# Reading an antibody interface with an anti-sigma factor antagonist

The starting design is an antibody Fv modelled against an anti-sigma factor antagonist from Alphaproteobacteria. All structures and binding effects here are computed estimates that only experiments could confirm.

Target sequence: MGIQAVQHAVSERQGVTIVALQGDIDLECSIEARRLLLGAVEGSDRIVVDLSGVTLLDSSGVASLLEAFQAARRDGKPFVLAAVGDQAYRVLRLARLDSVFDMAGTVEAGIRQARQA

Starting design: VH: QVQLQQSGAELVRAGSSVKMSCKASGYDYDFPIYNWVKQRPGQGLEWIGYIVLESGLVSYNEKFKGKTTLTVDRSSSTAYMQLRSLTSEDAAVYFCARLARREYDGEDRYTVSWGQGTTLTVSS VL: DIQMTQTTSSLSASLGDRVTISCRASQDIRSRLNWYQQKPDGTVKLLIYYASKLQSGVPSRFSGSGSGTDYSLTISNLEHEDIATYFCQQTLFKRRTFGGGTKLEIK

Here is the predicted structure of the unmutated complex.
């Protein structure tokens, strides 16, 4: 199995963990992306996923995001997708997940949203 | 089940530092979080903090922020805890406890594995 | 900043008894609560997670219940091997906290 590392940066601001993903989030890195996101949910009170650097999101990447969202929801933890690009948004809409995820146009707005929840 | 091996007992002079290790063995497809726990003789369990293996995210009990540094080595699945400026108050048994969710088709398994503890003695 | 309170610090019971150990959180923890057993030799293991789910390999005479802020661990048909100190821990908030522990002794 070829496990490919997901390009990312993790930071914390105002009690919110920000997971920034970069590049393609697809089958090749989906196992690592899933682990990164679930670990962040377990280890944080509030989560923002910065998707501004994501160039491609496919169904496996969507599954990773959805699983993390469901884990956060079970704990009552805010989980916000921020700065979702056009391609990623289209994929989410086709999967009818655009109304399921909490979304924000910018990371800053996502942080405010995660703090108020 | 994952087995944890903690480094051996330490006898260390007051004022110095010590670094303990906690090595996980066994293969598991999970997202482990390594907790560290202090127990003084005859007392309860006191949470020190944790570190998330995949991201390096840390959380500290406020009491230990200036005392403790948590790190991980992802390649060897080893967590480390450094205690600095040791005093007699730091003499205790220190446990690591690895929280992990097992990745498996359709089954959400939650585990916490405990190491055997590392005894720290502080000499004057 | 979540306080976990085990108001009973020590408990004596007889073999075969049913005992209940309480744990209260200072705020709702959404059943994110673990129960641990520490044997007299110092070894610690997980008994119950998510307030009520039994860890694999733990005898079925152990059970957990509760929600919100109030939780309990029940040990039915007490056996000598159950001599231990029992700790609750909330696992919802990033800053984890343990209860003070309840030491169980056999008369």
């Amino acid at each position: 199995m070829g496990i490919q590392a997901v390009q990312h940066a993790v930071s914390e601001r105002q009690g919110v963990t920000i997971v920034a993903l970069q590049g393609d989030i697809d089958l090749e890195c989906s196992i690592e992306a899933r682990r990164l996101l679930l670990g962040a949910v377990e280890g944080s009170d509030r989560i923002v996923v910065d998707l501004s650097g994501v160039t491609l999101l496919d169904s496996s990447g969507v599954a990773s995001l959805l699983e993390a969202f469901q884990a956060a929801r079970r704990d009552g933890k805010p989980f916000v997708l921020a700065a979702v690009g056009d391609q990623a948004y289209r994929v989410l809409r086709l999967a009818r997940l655009d109304s399921v995820f909490d979304m924000a146009g910018t990371v800053e707005a996502g942080i405010r949203q995660a703090r108020q929840a | 089940q994952v087995q944890l091996q903690q480094s051996g007992a330490e006898l260390v002079r007051a004022g110095s530092s010590v670094k303990m290790s906690c090595k996980a063995s066994g293969y598991d497809y999970d997202f482990p979080i390594y907790n560290w726990v202090k127990q003084r003789p005859g007392q309860g369990l006191e949470w020190i903090g944790y570190i998330v293996l995949e991201s390096g995210l840390v959380s500290y009990n406020e009491k230990f922020k200036g005392k403790t540094t948590l790190t991980v080595d992802r390649s060897s699945s080893t967590a480390y805890m450094q205690l600095r400026s040791l005093t007699s108050e730091d003499a205790a048994v220190y446990f690591c406890a690895r929280l992990a969710r097992r990745e498996y088709d359709g089954e959400d398994r939650y585990t916490v594995s405990w190491g055997q503890g590392t005894t720290l003695t502080v000499s004057s | 900043d979540i306080q976990m309170t085990q108001t009973t610090s020590s408990l004596s019971a007889s073999l075969g008894d049913r005992v209940t150990i309480s744990c209260r959180a200072s705020q709702d923890i959404r059943s994110r609560l673990n129960w641990y057993q520490q044997k007299p030799d110092g070894t610690v293991k997980l008994l119950i997670y998510y307030a009520s789910k039994l860890q694999s390999g733990v005898p079925s005479r152990f059970s957990g219940s509760g929600s919100g802020t109030d939780y309990s661990l029940t040990i039915s048909n007490l056996e000598h091997e159950d001599i231990a100190t029992y700790f609750c821990q909330q696992t919802l908030f990033k800053r984890r906290t343990f209860g003070g522990g309840t030491k169980l002794e056999i008369k």

Numbering runs sequentially along each chain. Heavy-chain F31 lies against the target helix bearing R35, L38 and G39, while heavy-chain Y50 hydrogen-bonds to the target's G43 backbone. Light-chain K94, R96 and R32 form salt bridges with target E12, E42 and D75, respectively. Each variant is compared with the baseline, the best design so far.

## Heavy-chain E103Y

Is the E103Y variant a stronger binder?

Result: No, it is predicted to bind about as well. This CDR-H3 position trades a salt bridge with target R34 for contact with target L38 and A71. The exchange seems even, and the baseline stays.

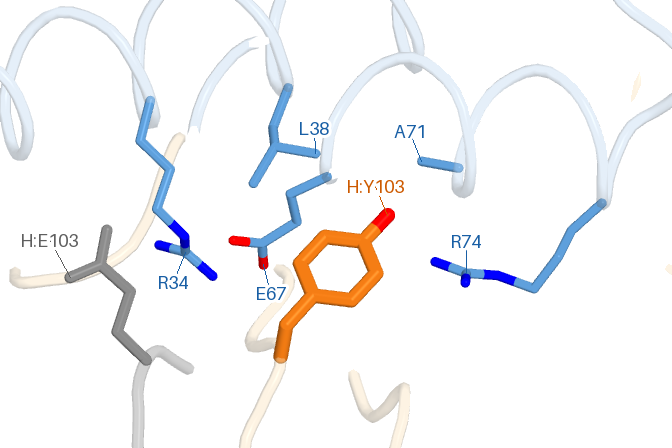
Heavy-chain E103Y near target R34, L38 and A71, with the old side chain gray, the new one orange and target residues blue. Here and below, any dashes link polar atoms that lie close in one sampled model; the text follows the consensus of the predictions, so the two can differ.

## Heavy-chain I33L/E103Q and light-chain R96K

Is this combination an upgrade?

Result: No, more of a predicted sidegrade, and it is not kept. Heavy-chain L33 and light-chain K96 preserve their predecessors' contacts with target E42. Heavy-chain Q103 gives up target R34 and hydrogen-bonds to target R74. New salt bridges elsewhere bring no net gain.

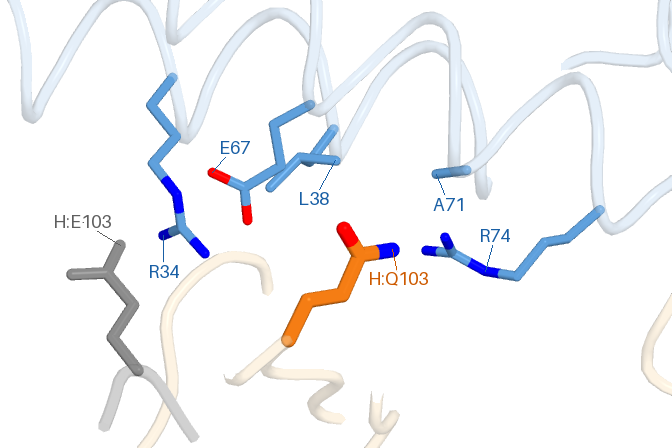
Heavy-chain E103Q near target R34 and R74.

## Heavy-chain Y29L

Suppose Y29L is introduced. What happens to binding?

Result: Probably little change, so the baseline stands. In CDR-H1, the tyrosine only grazes target R35. Leucine gains a backbone-mediated hydrogen bond to it, apparently worth little.

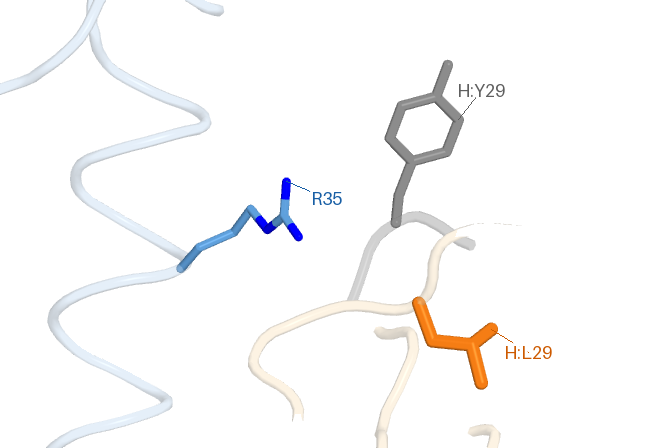
Heavy-chain Y29L beside target R35.

## Heavy-chain F31D/I33R

Is F31D/I33R better, worse or the same as the baseline?

Result: Worse, by prediction, with no reliable placement on the target. Heavy-chain F31 covers target R35, L38 and G39 in the baseline, and I33 touches target E42. Replacing both with charges may sacrifice useful nonpolar contact.

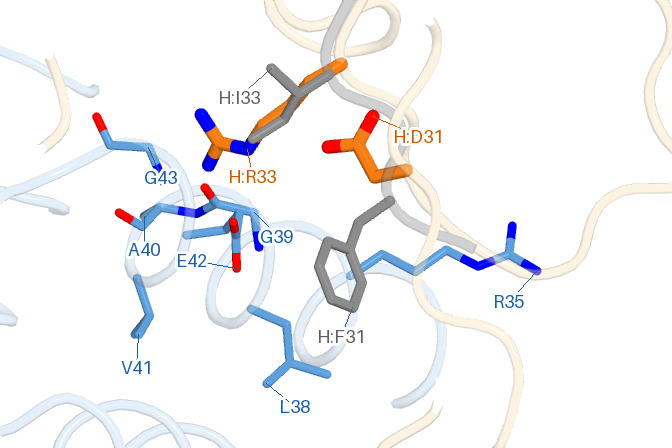
Heavy-chain F31D/I33R overlaid on the baseline pose, near target R35, L38 and E42.

## Light-chain L92W/F93Y

Is the L92W/F93Y variant a stronger binder?

Result: No, it is predicted to be far weaker, and its pose is uncertain. In the baseline's CDR-L3, L92 rests against target D75 and F93 skims target D45. Larger side chains may crowd this edge.

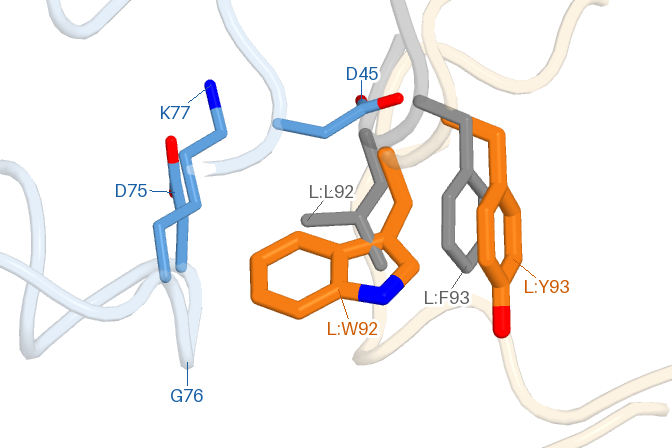
Light-chain L92W/F93Y overlaid on the baseline pose, near target D45 and D75.

## Heavy-chain E54K/E103Y

Is E54K/E103Y an upgrade?

Result: Yes, a large predicted upgrade, and both mutations enter the baseline. In CDR-H2, E54 sat close to the like-charged target E32, whereas K54 makes no lasting contact. Heavy-chain Y103 leaves target R34 for E67 and R74. Heavy-chain D30 gains a salt bridge with target R35, and F31 shifts toward target E32.

Since E103Y alone changed little, relief of repulsion at position 54 is a plausible cause.

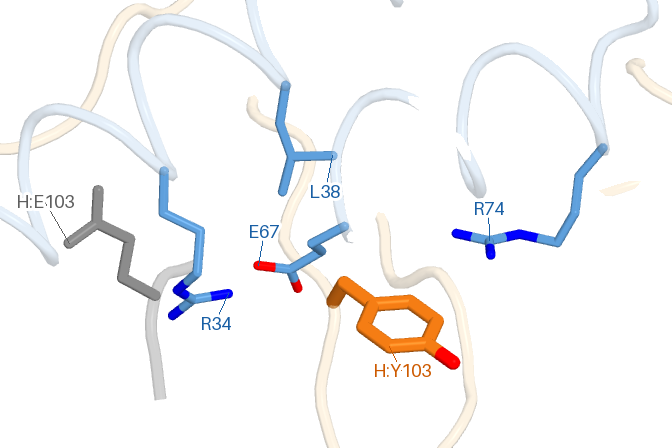
Heavy-chain E103Y near target R34, E67 and R74.

## Heavy-chain Y50E/R101W and light-chain K94Y

Suppose these mutations are introduced. What happens to binding?

Result: It would probably weaken greatly, and no dependable pose emerges. They remove the side chains linking heavy-chain Y50 to target G43, heavy-chain R101 to target E42 and D75, and light-chain K94 to target E12. Any of these losses could matter.

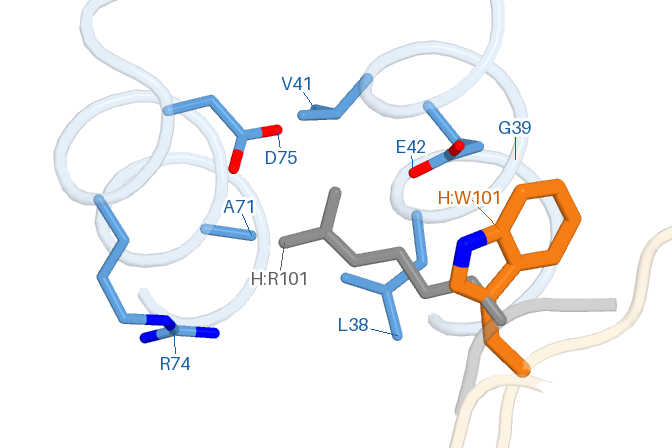
Heavy-chain R101W overlaid on the baseline pose, near target E42, R74 and D75.

## Heavy-chain Y29Q and light-chain R30T/R96N

Is this variant better, worse or the same?

Result: Far worse in the model, with its position unresolved. Baseline light-chain R30 hydrogen-bonds to the backbone of target R74 and D75, and R96 pairs with target E42. Shorter, neutral residues probably cannot replace them. Heavy-chain Y29 has little contact to lose.

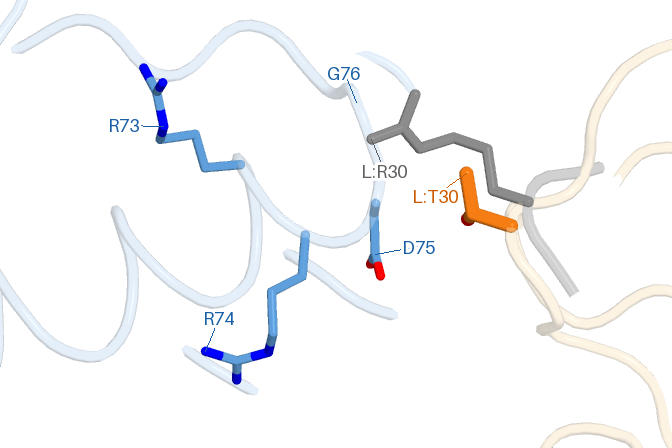
Light-chain R30T overlaid on the baseline pose, near target R74, D75 and G76.

## Heavy-chain R101G/Y103N and light-chain R30G

Is this variant a stronger binder?

Result: No, it is expected to be much weaker and cannot be placed with confidence. Glycines remove both arginines contacting target D75, and heavy-chain position 103 loses the ring lying against target E67 and R74. The individual costs cannot be separated.

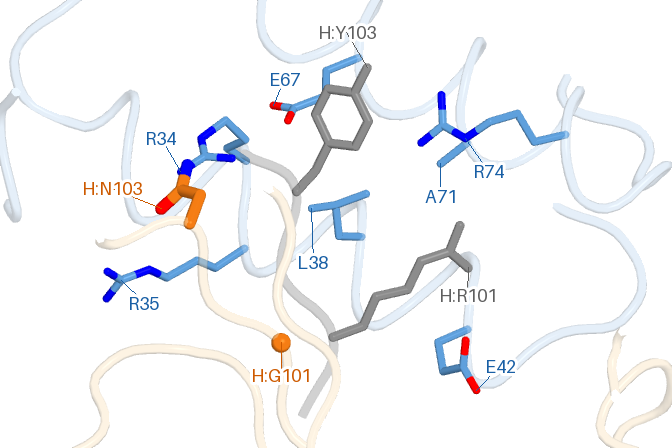
Heavy-chain R101G/Y103N overlaid on the baseline pose, near target E42, E67 and R74.

## Heavy-chain Y50D

Is Y50D an upgrade?

Result: No, a steep predicted downgrade, leaving no trustworthy pose. This CDR-H2 tyrosine both touches target G43 and hydrogen-bonds to its backbone. Aspartate is shorter and brings negative charge toward target E42. Similar problems may have affected the Y50E combination.

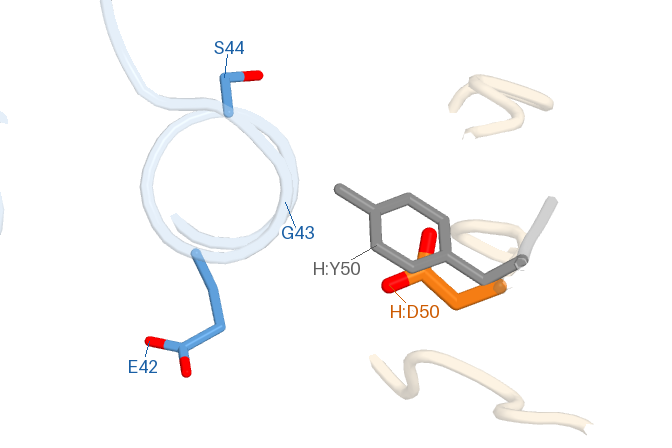
Heavy-chain Y50D near target E42, G43 and S44.

## Heavy-chain S55L

Suppose S55L is introduced. What happens to binding?

Result: It would likely improve, and S55L joins the baseline. Serine in this CDR-H2 position touches only target V10, while leucine also reaches L36 and A40. Covering this hydrophobic patch between strand and helix apparently outweighs a few contacts lost elsewhere.

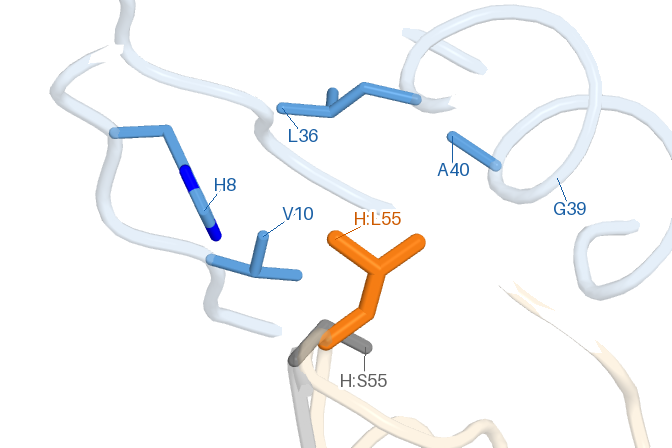
Heavy-chain S55L near target V10, L36 and A40.

## Light-chain R30Y/L92I

Is R30Y/L92I better, worse or the same?

Result: Worse, according to the prediction. Light-chain I92 keeps leucine's contact with target D75, but Y30 loses the hydrogen bond to the target's R74 backbone and only brushes D75. That makes the CDR-L1 arginine the likelier loss.

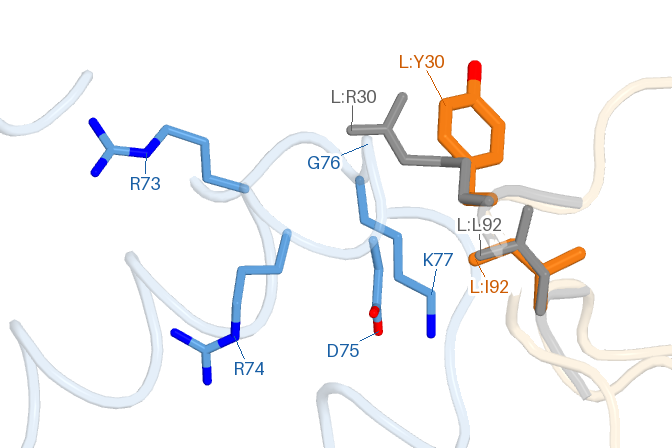
Light-chain R30Y/L92I near target R74, D75 and G76.

## Heavy-chain K54E

Is the K54E variant a stronger binder?

Result: No, it is predicted to be far weaker. Lysine hardly reaches target H8. Glutamate gains a salt bridge with target R35 but again sits near target E32. Meanwhile, heavy-chain D30 loses its own bridge to R35, and F31 leaves target E32 and L36.

This reversal isolates position 54 and suggests that a new salt bridge can cost more than it earns.

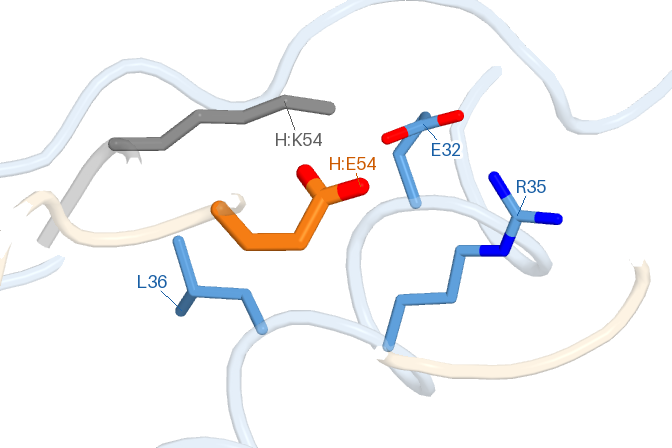
Heavy-chain K54E near target E32, R35 and L36.

## Heavy-chain Y29L/L55V/L57H

Is Y29L/L55V/L57H an upgrade?

Result: No, a large predicted downgrade. Heavy-chain V55 touches target H8 instead of V10, L36 and A40, and H57 keeps target V10 but loses T17. Heavy-chain L29 contacts target R35. Y29L alone was neutral earlier, so poorer coverage of the hydrophobic patch is the likelier explanation.

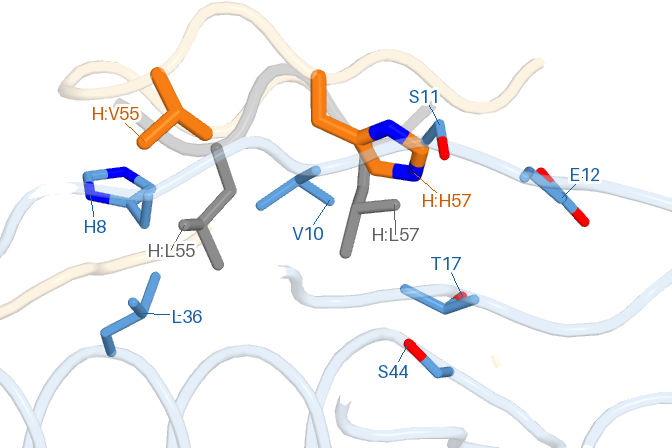
Heavy-chain L55V/L57H near target H8, V10, T17 and L36.

## Light-chain R30D

Suppose R30D is introduced. What happens to binding?

Result: It would probably weaken sharply. Arginine hydrogen-bonds to the target's R74 backbone and lies along D75 and G76, whereas aspartate scarcely reaches R74. The end of this target helix probably favors a long, positive hydrogen-bond donor, consistent with every other replacement tried here.

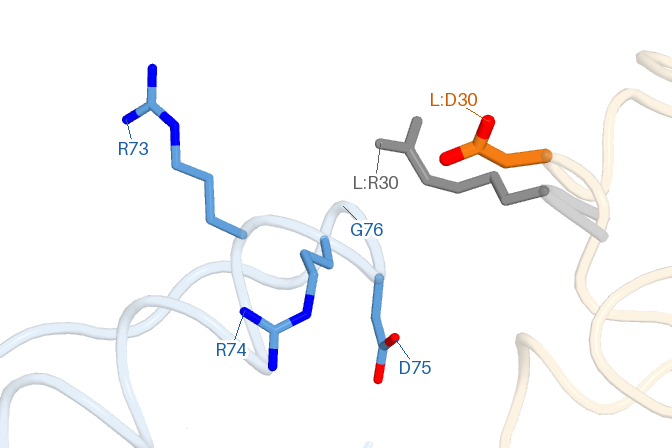
Light-chain R30D near target R74, D75 and G76.

## Light-chain S31N

Is S31N better, worse or the same?

Result: The same, as modelled, so it is not kept. Neither residue makes sustained target contact from this CDR-L1 position. Neighboring light-chain R30 gains hydrogen bonds to the backbone of target R73 and D75, without evident benefit.

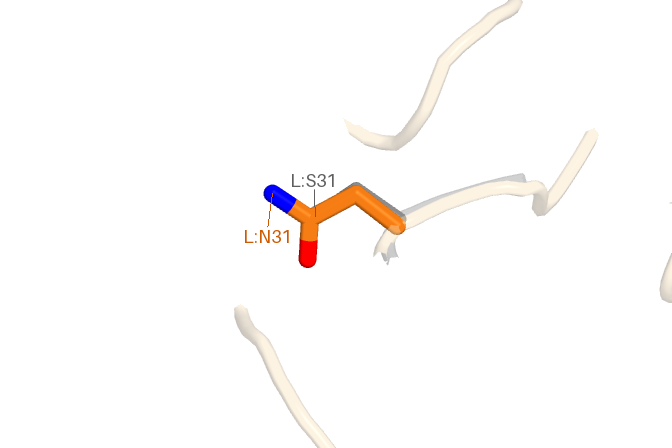
Light-chain S31N, with no target residue close enough to draw.

## Heavy-chain Y29W/I33N/Y110H

Is the Y29W/I33N/Y110H variant a stronger binder?

Result: Yes, it is predicted to be stronger and becomes the baseline. Heavy-chain position 29 trades contact with target I3 for a glancing touch on R35. Heavy-chain N33 and H110 both lie less closely against target E42, though H110 keeps the hydrogen bond. Light-chain R30 and R32 add contacts with target D75. These changes do not clearly explain the gain, and no single mutation can be credited.

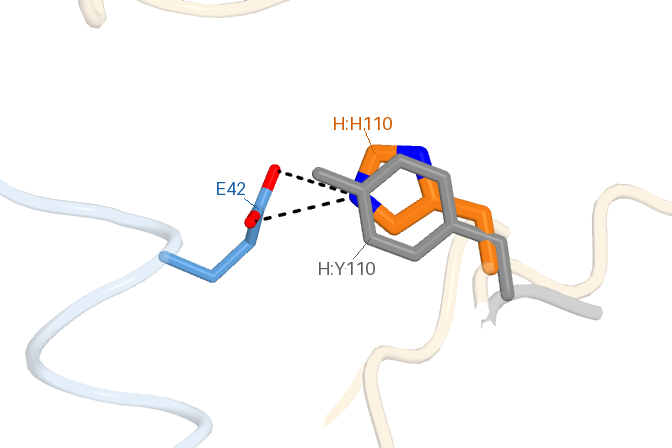
Heavy-chain Y110H beside target E42.

## The final design

The best design carries heavy-chain Y29W/I33N/E54K/S55L/E103Y/Y110H and the original light chain. Its interface is modelled with confidence, and it is predicted to bind far better than the start.

Final sequences: VH: QVQLQQSGAELVRAGSSVKMSCKASGYDWDFPNYNWVKQRPGQGLEWIGYIVLKLGLVSYNEKFKGKTTLTVDRSSSTAYMQLRSLTSEDAAVYFCARLARRYYDGEDRHTVSWGQGTTLTVSS VL: DIQMTQTTSSLSASLGDRVTISCRASQDIRSRLNWYQQKPDGTVKLLIYYASKLQSGVPSRFSGSGSGTDYSLTISNLEHEDIATYFCQQTLFKRRTFGGGTKLEIK

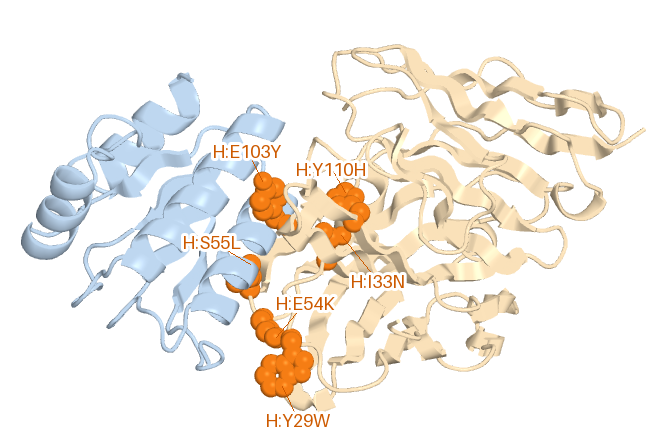
The final complex, with the target pale blue, the binder pale orange and mutated side chains as orange spheres.

## What this target wants

The predictions favor leucine at heavy-chain 55 to cover target V10, L36 and A40, supported by heavy-chain L57. They favor tyrosine at heavy-chain 50 against target G43, arginine at light-chain 30 along target R74 to G76, and lysine over glutamate at heavy-chain 54, near target E32.

They also support keeping heavy-chain F31 on the target helix and positive side chains at heavy-chain 101 and light-chain 94 and 96, facing target E42, D75 and E12. That evidence is weaker, because these positions changed only in combinations. Heavy-chain 29 and 103 and light-chain 31 appear more tolerant.

The changes the predictions argue against most clearly are acidic residues at heavy-chain 50 or 54 or light-chain 30, and a side chain at heavy-chain 55 too short to cover the hydrophobic patch.